The target is a nucleotide kinase from Elizabethkingia, possibly a single domain of it. Its site consists of an exposed β-strand, a neighbouring helical patch rich in aromatic residues, and several charged side chains around them.

Target sequence: MKKHLLIHGDLRSGKSLLIKNLLNNRTVFKIYCKDPFILSTNFLWSYGAEEKQVLHFEDVNKSIDPREFILYTGFIPVDTQGHKIFTINPRLIIEYSNEIEIPNEHSFIRMFHVVNTNTISYREIISLIHKWNEYTWNK

Starting design, an 83-residue minibinder: SALLEALKEVAAELAAEGITDDTQTVTQDGDRVVLKIDDPSGNITLFIFSINPDDIEAQLEYYGERPEMAEAMARVRERLARQ

Folding the sequences together gives this model.
Amino acid sequence: MKKHLLIHGDLRSGKSLLIKNLLNNRTVFKIYCKDPFILSTNFLWSYGAEEKQVLHFEDVNKSIDPREFILYTGFIPVDTQGHKIFTINPRLIIEYSNEIEIPNEHSFIRMFHVVNTNTISYREIISLIHKWNEYTWNK
Amino acid sequence: SALLEALKEVAAELAAEGITDDTQTVTQDGDRVVLKIDDPSGNITLFIFSINPDDIEAQLEYYGERPEMAEAMARVRERLARQ
């Protein structure tokens, strides 16, 4: 699976257990913030986010538009003062605290595979974990 | 800020007591205080705090609901109460 993940569903719908399985044997940069967009992308890079396999936004408030996370799917290669230009390495796991409305725009759909833990079956969970682990992880 | 100093003191205290082998770094970034936790496996966790006095107790309660953070948040609350 090449896409990033957006995981949403009600409290106690199994989001934490699913994510624990997805993070197994991965290096993780985890963020606990109700409103992650008070953070700039430069903020995350200053803390070493690009060095990890997974960038995990935990407990995202339902008021946050999922399309805002497209910003984190790649570096913008703009600095010409001899600074690095590079592609962000981490795959994203965006974990919402609740069930949310999912954007229907191509710019979002092409980047994110959406998982609703209220409705996902055990068989679908196993398939997701297998596809997630088949990805060629940079490290 | 009072929050920055309390978090630094609690992080140092927990390390000195040997409660954790994580490396904890506390910095202020504008109107926010960032607690960065580096574990021995190479994972990083950030906890982000607003310095707005109206938000402090709710944030301590929120992060303190996590079992691994409960003692740290309780100690921060106590230190802020002494100021």
């Amino acid at each position: 699976m090449k896409k990033h993940l957006l995981i949403h569903g009600d409290l106690r719908s199994g989001k934490s257990l699913l994510i624990k399985n997805l993070l197994n044997n991965r290096t993780v940069f985890k963020i606990y913030c109700k409103d992650p967009f008070i953070l700039s992308t430069n903020f995350l890079w200053s803390y070493g986010a690009e060095e990890k396999q997974v960038l995990h936004f935990e407990d995202v408030n339902k008021s946050i538009d999922p399309r805002e996370f497209i910003l984190y799917t790649g570096f913008i290669p703009v600095d010409t003062q001899g600074h690095k230009i590079f592609t962000i390495n981490p795959r994203l796991i965006i974990e919402y605290s609740n069930e949310i409305e999912i954007p229907n725009e191509h710019s979002f759909i092409r980047m994110f595979h959406v998982v609703n833990t209220n409705t996902i079956s055990y068989r679908e969970i196993i398939s997701l974990i297998h596809k997630w682990n088949e990805y060629t992880w940079n490290k | 800020s009072a929050l920055l100093e309390a978090l630094k003191e609690v992080a140092a205290e927990l390390a000195a007591e040997g409660i954790t082998d994580d490396t904890q770094t506390v910095t202020q970034d504008g109107d926010r205080v960032v607690l960065k936790i580096d574990d021995p496996s190479g994972n990083i966790t950030l906890f982000i705090f607003s310095i707005n006095p109206d938000d402090i107790e709710a944030q301590l309660e929120y992060y303190g609901e996590r079992p691994e953070m409960a003692e740290a948040m309780a100690r921060v609350r106590e230190r802020l109460a002494r100021q």

All structures and binding outcomes described here come from computation, not measurement. At the start, the binder's third strand pairs with target residues V28 to Y32. Its first two strands face the helical patch, and its second helix lies by target Y32, K34 and D59. Each round modifies the working design, meaning the best so far, and is compared with it.

Round 1 substitutes N to F at position 43 in the third strand, where asparagine hydrogen-bonds to the backbone of target V28. The modelled interface deteriorates sharply, and the binder has no reliable placement. Phenylalanine cannot make that bond, which may help secure the strand pairing.

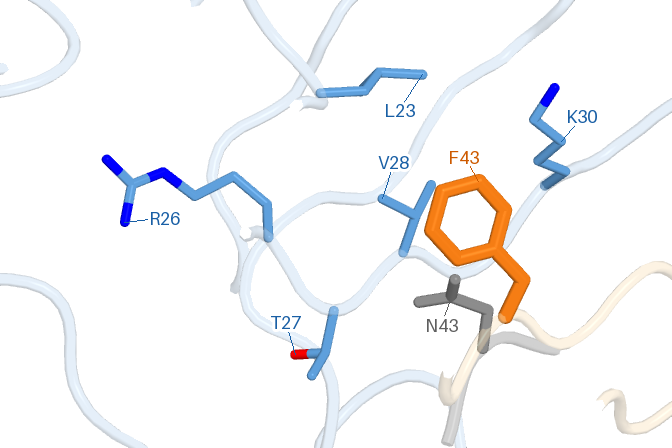
N to F at position 43 near target R26, T27 and V28, with the old side chain gray, the new one orange and target residues blue. Each close-up shows one of several predicted models, with close polar atoms joined by dashes; some don't hold up in repeat predictions, and the text doesn't count them.

Round 2 substitutes D to R at position 29 in the first strand, where aspartate only grazes target F43. This is predicted to be beneficial and enters the working design. Arginine lies against target F43 and hydrogen-bonds to S46, probably because its greater length reaches the helical patch.

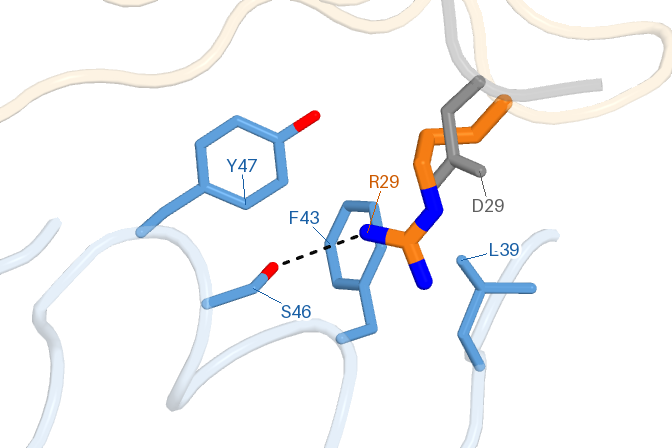
D to R at position 29, with target F43, S46 and Y47.

Round 3 combines R to K at position 29, I to L at position 44 and Q to F at position 59. Binder R29 contacts target F43 and S46. Binder I44 pairs with the target strand and touches F29 and K52, while Q59 in the second helix has no lasting contact. The set is predicted to be strongly deleterious. No dependable binding mode emerges, and the three effects cannot be separated.

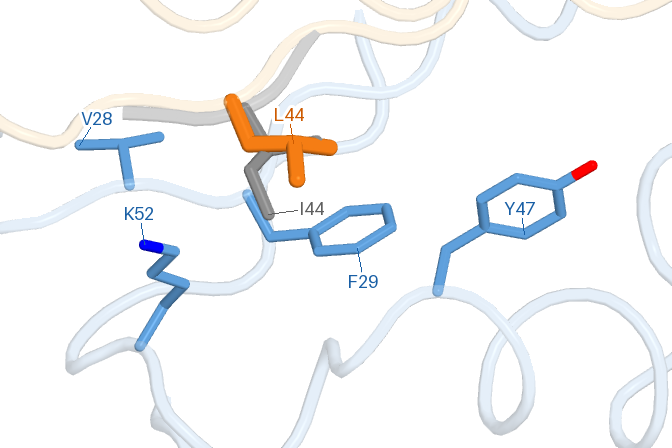
I to L at position 44, with target V28, F29, Y47 and K52.

Round 4 substitutes I to Y at position 44, where isoleucine rests against target F29 and K52. The modelled interface deteriorates greatly, leaving the binder's placement uncertain. A large ring may not fit beside the paired backbones.

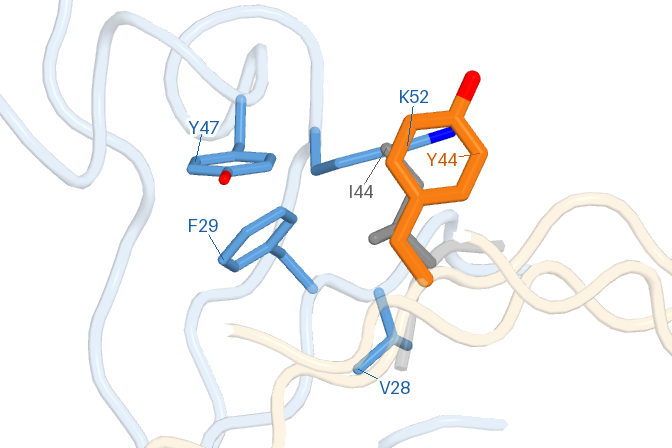
I to Y at position 44, with target V28, F29, Y47 and K52.

Round 5 makes three substitutions: L to P at position 46, Y to N at position 63 and R to A at position 66. Binder L46 touches target F29, F43 and Y47 and shares backbone bonds with K30 and Y32. Binder Y63 brushes target Y32, while the loop residue R66 contacts that ring and forms a salt bridge with target E58. The prediction is strongly deleterious, with no well-defined complex. Proline lacks the amide hydrogen used in strand pairing, making it a plausible but unisolated cause.

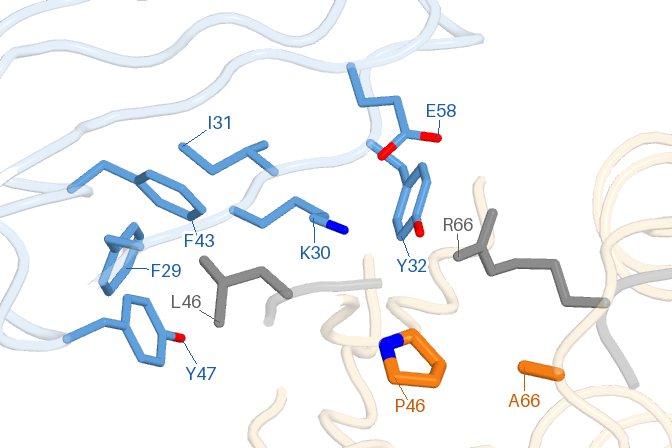
L to P at position 46 and R to A at position 66, overlaid on the earlier pose, with target F29, Y32, Y47 and E58.

Round 6 brings K to E at position 36, Y to F at position 62 and R to L at position 66. Binder K36 touches target Y47, Y62 touches target K34 and hydrogen-bonds to D59, and R66 engages target Y32 and E58. The modelled interface deteriorates severely. All three new residues still touch the target, but the side-chain bonds to D59, Y32 and E58 are gone, suggesting that packing cannot replace at least one of them.

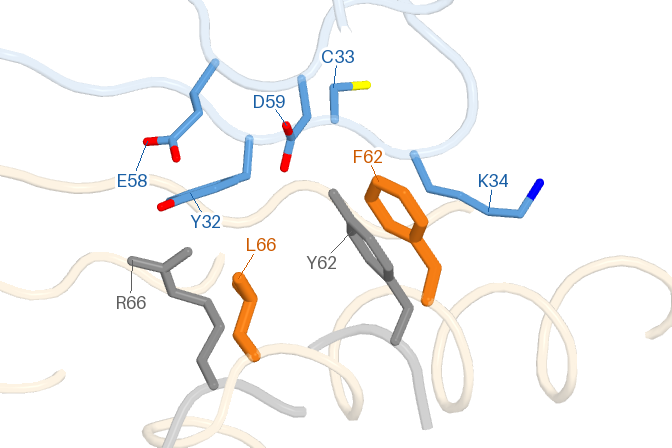
Y to F at position 62 and R to L at position 66, with target Y32, K34, E58 and D59.

Round 7 substitutes Q to L at position 59, where glutamine has no consistent target partner. The change is predicted to be neutral and is not kept. Leucine finds no partner either, so the position appears peripheral.

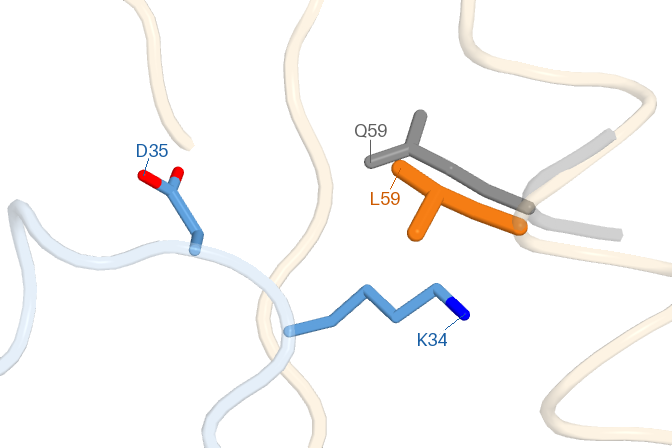
Q to L at position 59, with target K34 and D35.

Round 8 joins T to S at position 27, L to R at position 46 and Y to W at position 62. Binder T27 hydrogen-bonds to target Y47, L46 sits among the target's aromatic rings, and Y62 bonds to target D59. Together they are predicted to be highly deleterious, and the binder cannot be placed with confidence. Burying a charge among those rings could be costly, though the other substitutions may contribute.

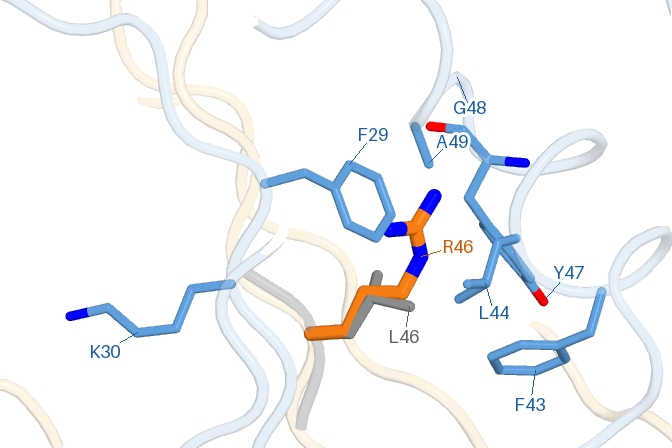
L to R at position 46, overlaid on the earlier pose, with target F29, F43 and Y47.

Round 9 substitutes I to F at position 44, replacing the side chain that meets target F29 and K52. A large deterioration follows, with no settled arrangement in the model. Since tyrosine behaves alike, ring bulk is a likelier problem than the hydroxyl.

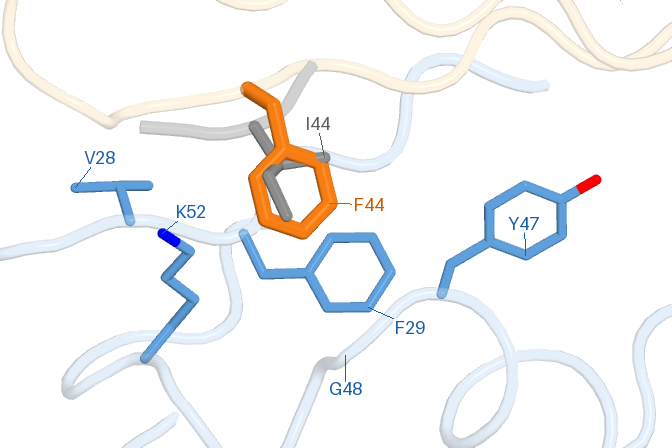
I to F at position 44, with target V28, F29, Y47 and K52.

Round 10 combines I to L at position 44, F to W at position 47 and Q to S at position 59. Binder I44 touches target F29 and K52, F47 lies on target Y32, and Q59 has no regular contact. The modelled interface deteriorates. Leucine keeps the strand pairing and target F29 but loses K52, tryptophan stays on Y32, and serine skims K34. These modest differences do not identify a cause.

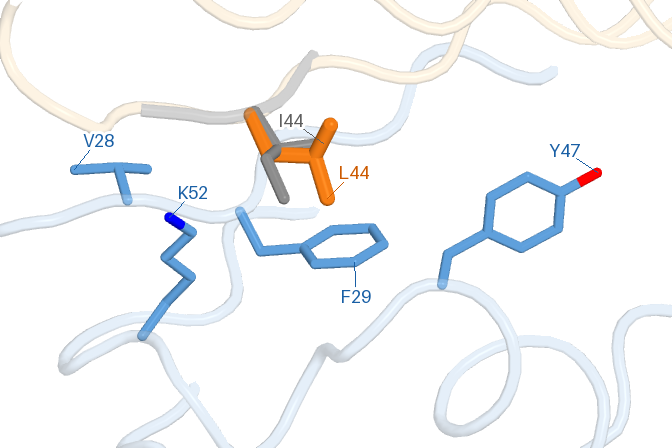
I to L at position 44, beside target V28, F29, Y47 and K52.

Round 11 substitutes I to T at position 44, where isoleucine pairs with target V28 and K30 and touches F29 and K52. The modelled interface improves, and threonine is carried forward. It retains the backbone bonds and the F29 contact but no longer touches K52. A small β-branched residue may suit this strand, although no new contact explains the gain.

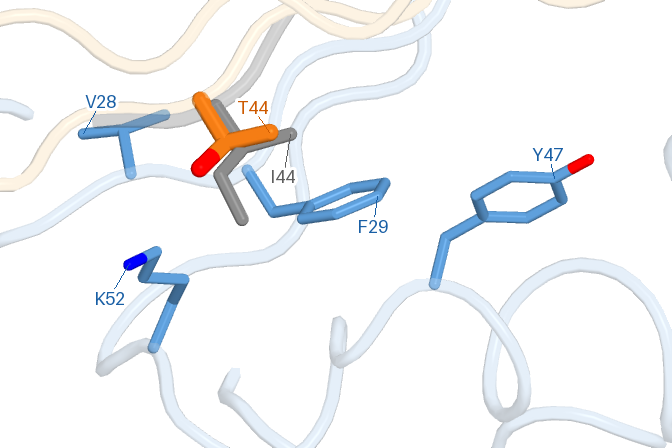
I to T at position 44, with target V28, F29, Y47 and K52.

Round 12 substitutes Y to F at position 62, where tyrosine lies against target K34 and D59 and hydrogen-bonds to the latter. Removing the hydroxyl is predicted to be strongly deleterious. The ring keeps K34 but loses D59, which points to an important hydrogen bond and may partly explain round 6.

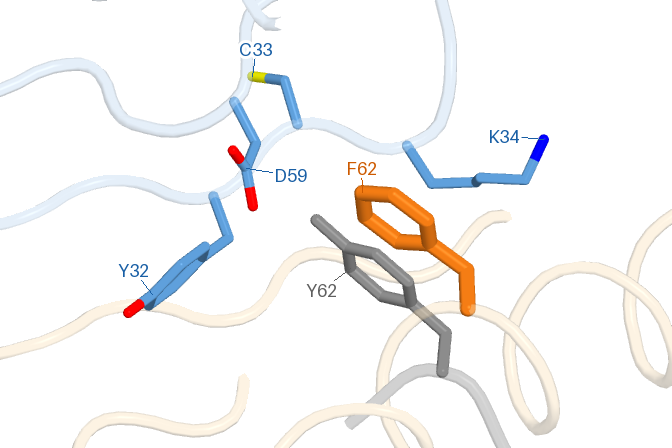
Y to F at position 62, with target Y32, K34 and D59.

Round 13 introduces G to A at position 42, F to L at position 47 and R to I at position 66. The backbone of binder G42 bonds to target K52, while F47 and R66 both contact target Y32. The modelled interface deteriorates markedly. Leucine and isoleucine still reach Y32, but the binder shifts, losing the K52 bond and bonds from its N43 and T44 to the target strand. Alanine may distort the start of the third strand, but it is not tested alone.

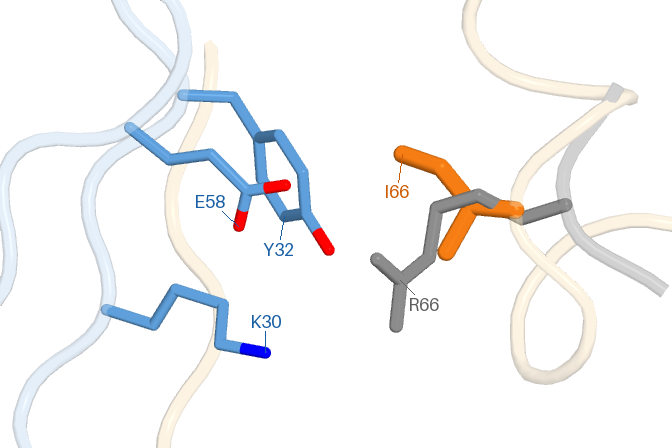
R to I at position 66, with target K30, Y32 and E58.

Round 14 combines R to H at position 32, F to Y at position 47 and I to P at position 48. In the working design, second-strand R32 forms a salt bridge with target D35 and touches F37. Binder F47 lies on target Y32, and I48 meets target I38 and F43. The combination is predicted to be beneficial, and all three are kept. Histidine hydrogen-bonds to target D35 and still touches F37, tyrosine remains on Y32, and proline only grazes it. Binder L46 regains a backbone bond with target Y32, so better strand pairing may be responsible.

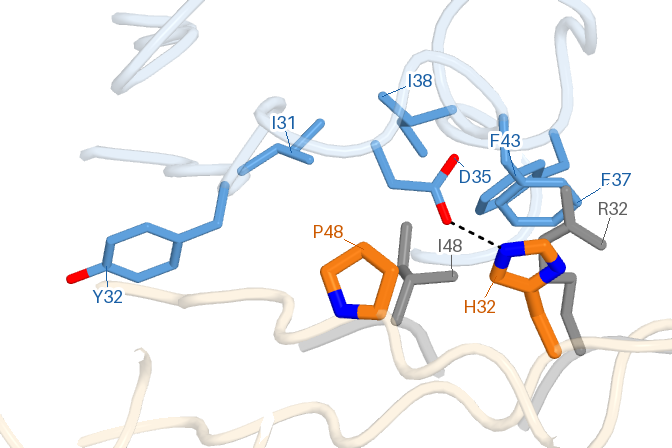
I to P at position 48 and R to H at position 32, with target Y32, D35, F37, I38 and F43.

Round 15 substitutes Y to L at position 63 in the second helix, where tyrosine rests on target Y32. The modelled interface deteriorates steeply. Leucine makes no sustained contact, and binder Y62 also loses touch with Y32. The larger ring probably helps hold this helix against the target.

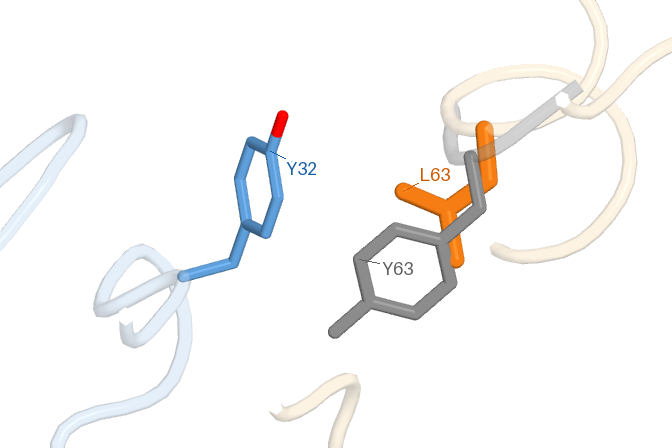
Y to L at position 63, with target Y32.

Round 16 substitutes H to R at position 32, where histidine contacts target D35 and F37. The reversal is predicted to be neutral, so histidine stays. Arginine restores the salt bridge and keeps F37, which suggests that the gain in round 14 comes from binder position 47, 48 or both.

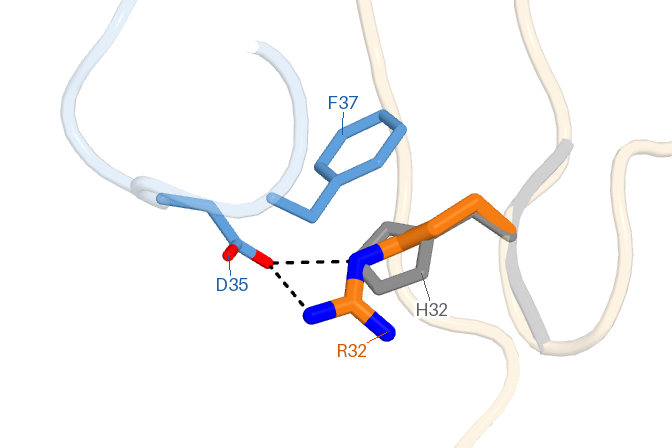
H to R at position 32, with target D35 and F37.

Round 17 substitutes R to V at position 66, where arginine lies against target Y32 and hydrogen-bonds to it. The modelled interface is essentially unchanged, and arginine is retained. Valine still touches Y32, so nonpolar contact seems sufficient in this setting.

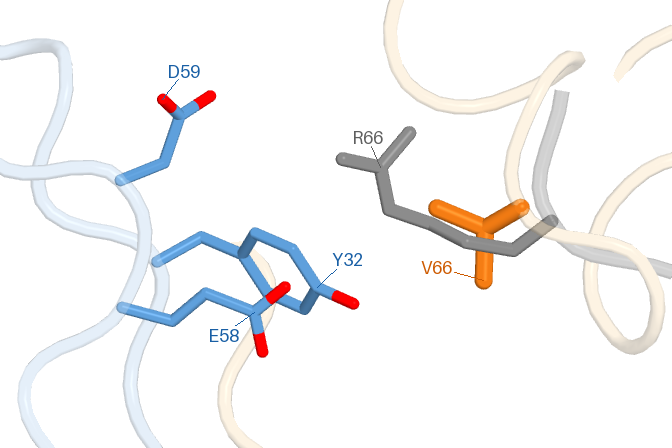
R to V at position 66, with target Y32, E58 and D59.

The best design is the one from round 14: SALLEALKEVAAELAAEGITDDTQTVTQRGDHVVLKIDDPSGNTTLYPFSINPDDIEAQLEYYGERPEMAEAMARVRERLARQ

It differs from the start by R29, H32, T44, Y47 and P48. Its interface is modelled with confidence and is predicted to be far better than the original.

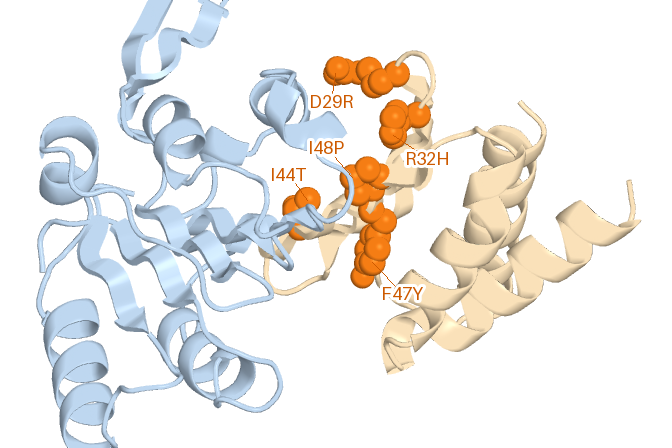
The final complex, with the target pale blue, the binder pale orange and side chains that differ from the start as orange spheres.

The predictions favor a binder whose third strand pairs with target V28 to Y32, using G42, N43, a compact threonine at position 44 and a hydrophobic leucine at position 46. Toward the target's helical patch, they favor a long arginine at binder position 29. On the second helix they favor two tyrosines, Y62 for its hydroxyl bond to target D59 and Y63 for its ring against target Y32. Binder Y47 and P48 are supported only in combination. There is more latitude at binder positions 32 (histidine or arginine), 59 (glutamine or leucine) and 66 (arginine or valine). The predictions disfavor aromatic residues at binder positions 43 and 44, phenylalanine at 62 and leucine at 63, as well as proline or arginine at 46, though that last evidence comes only from combined substitutions.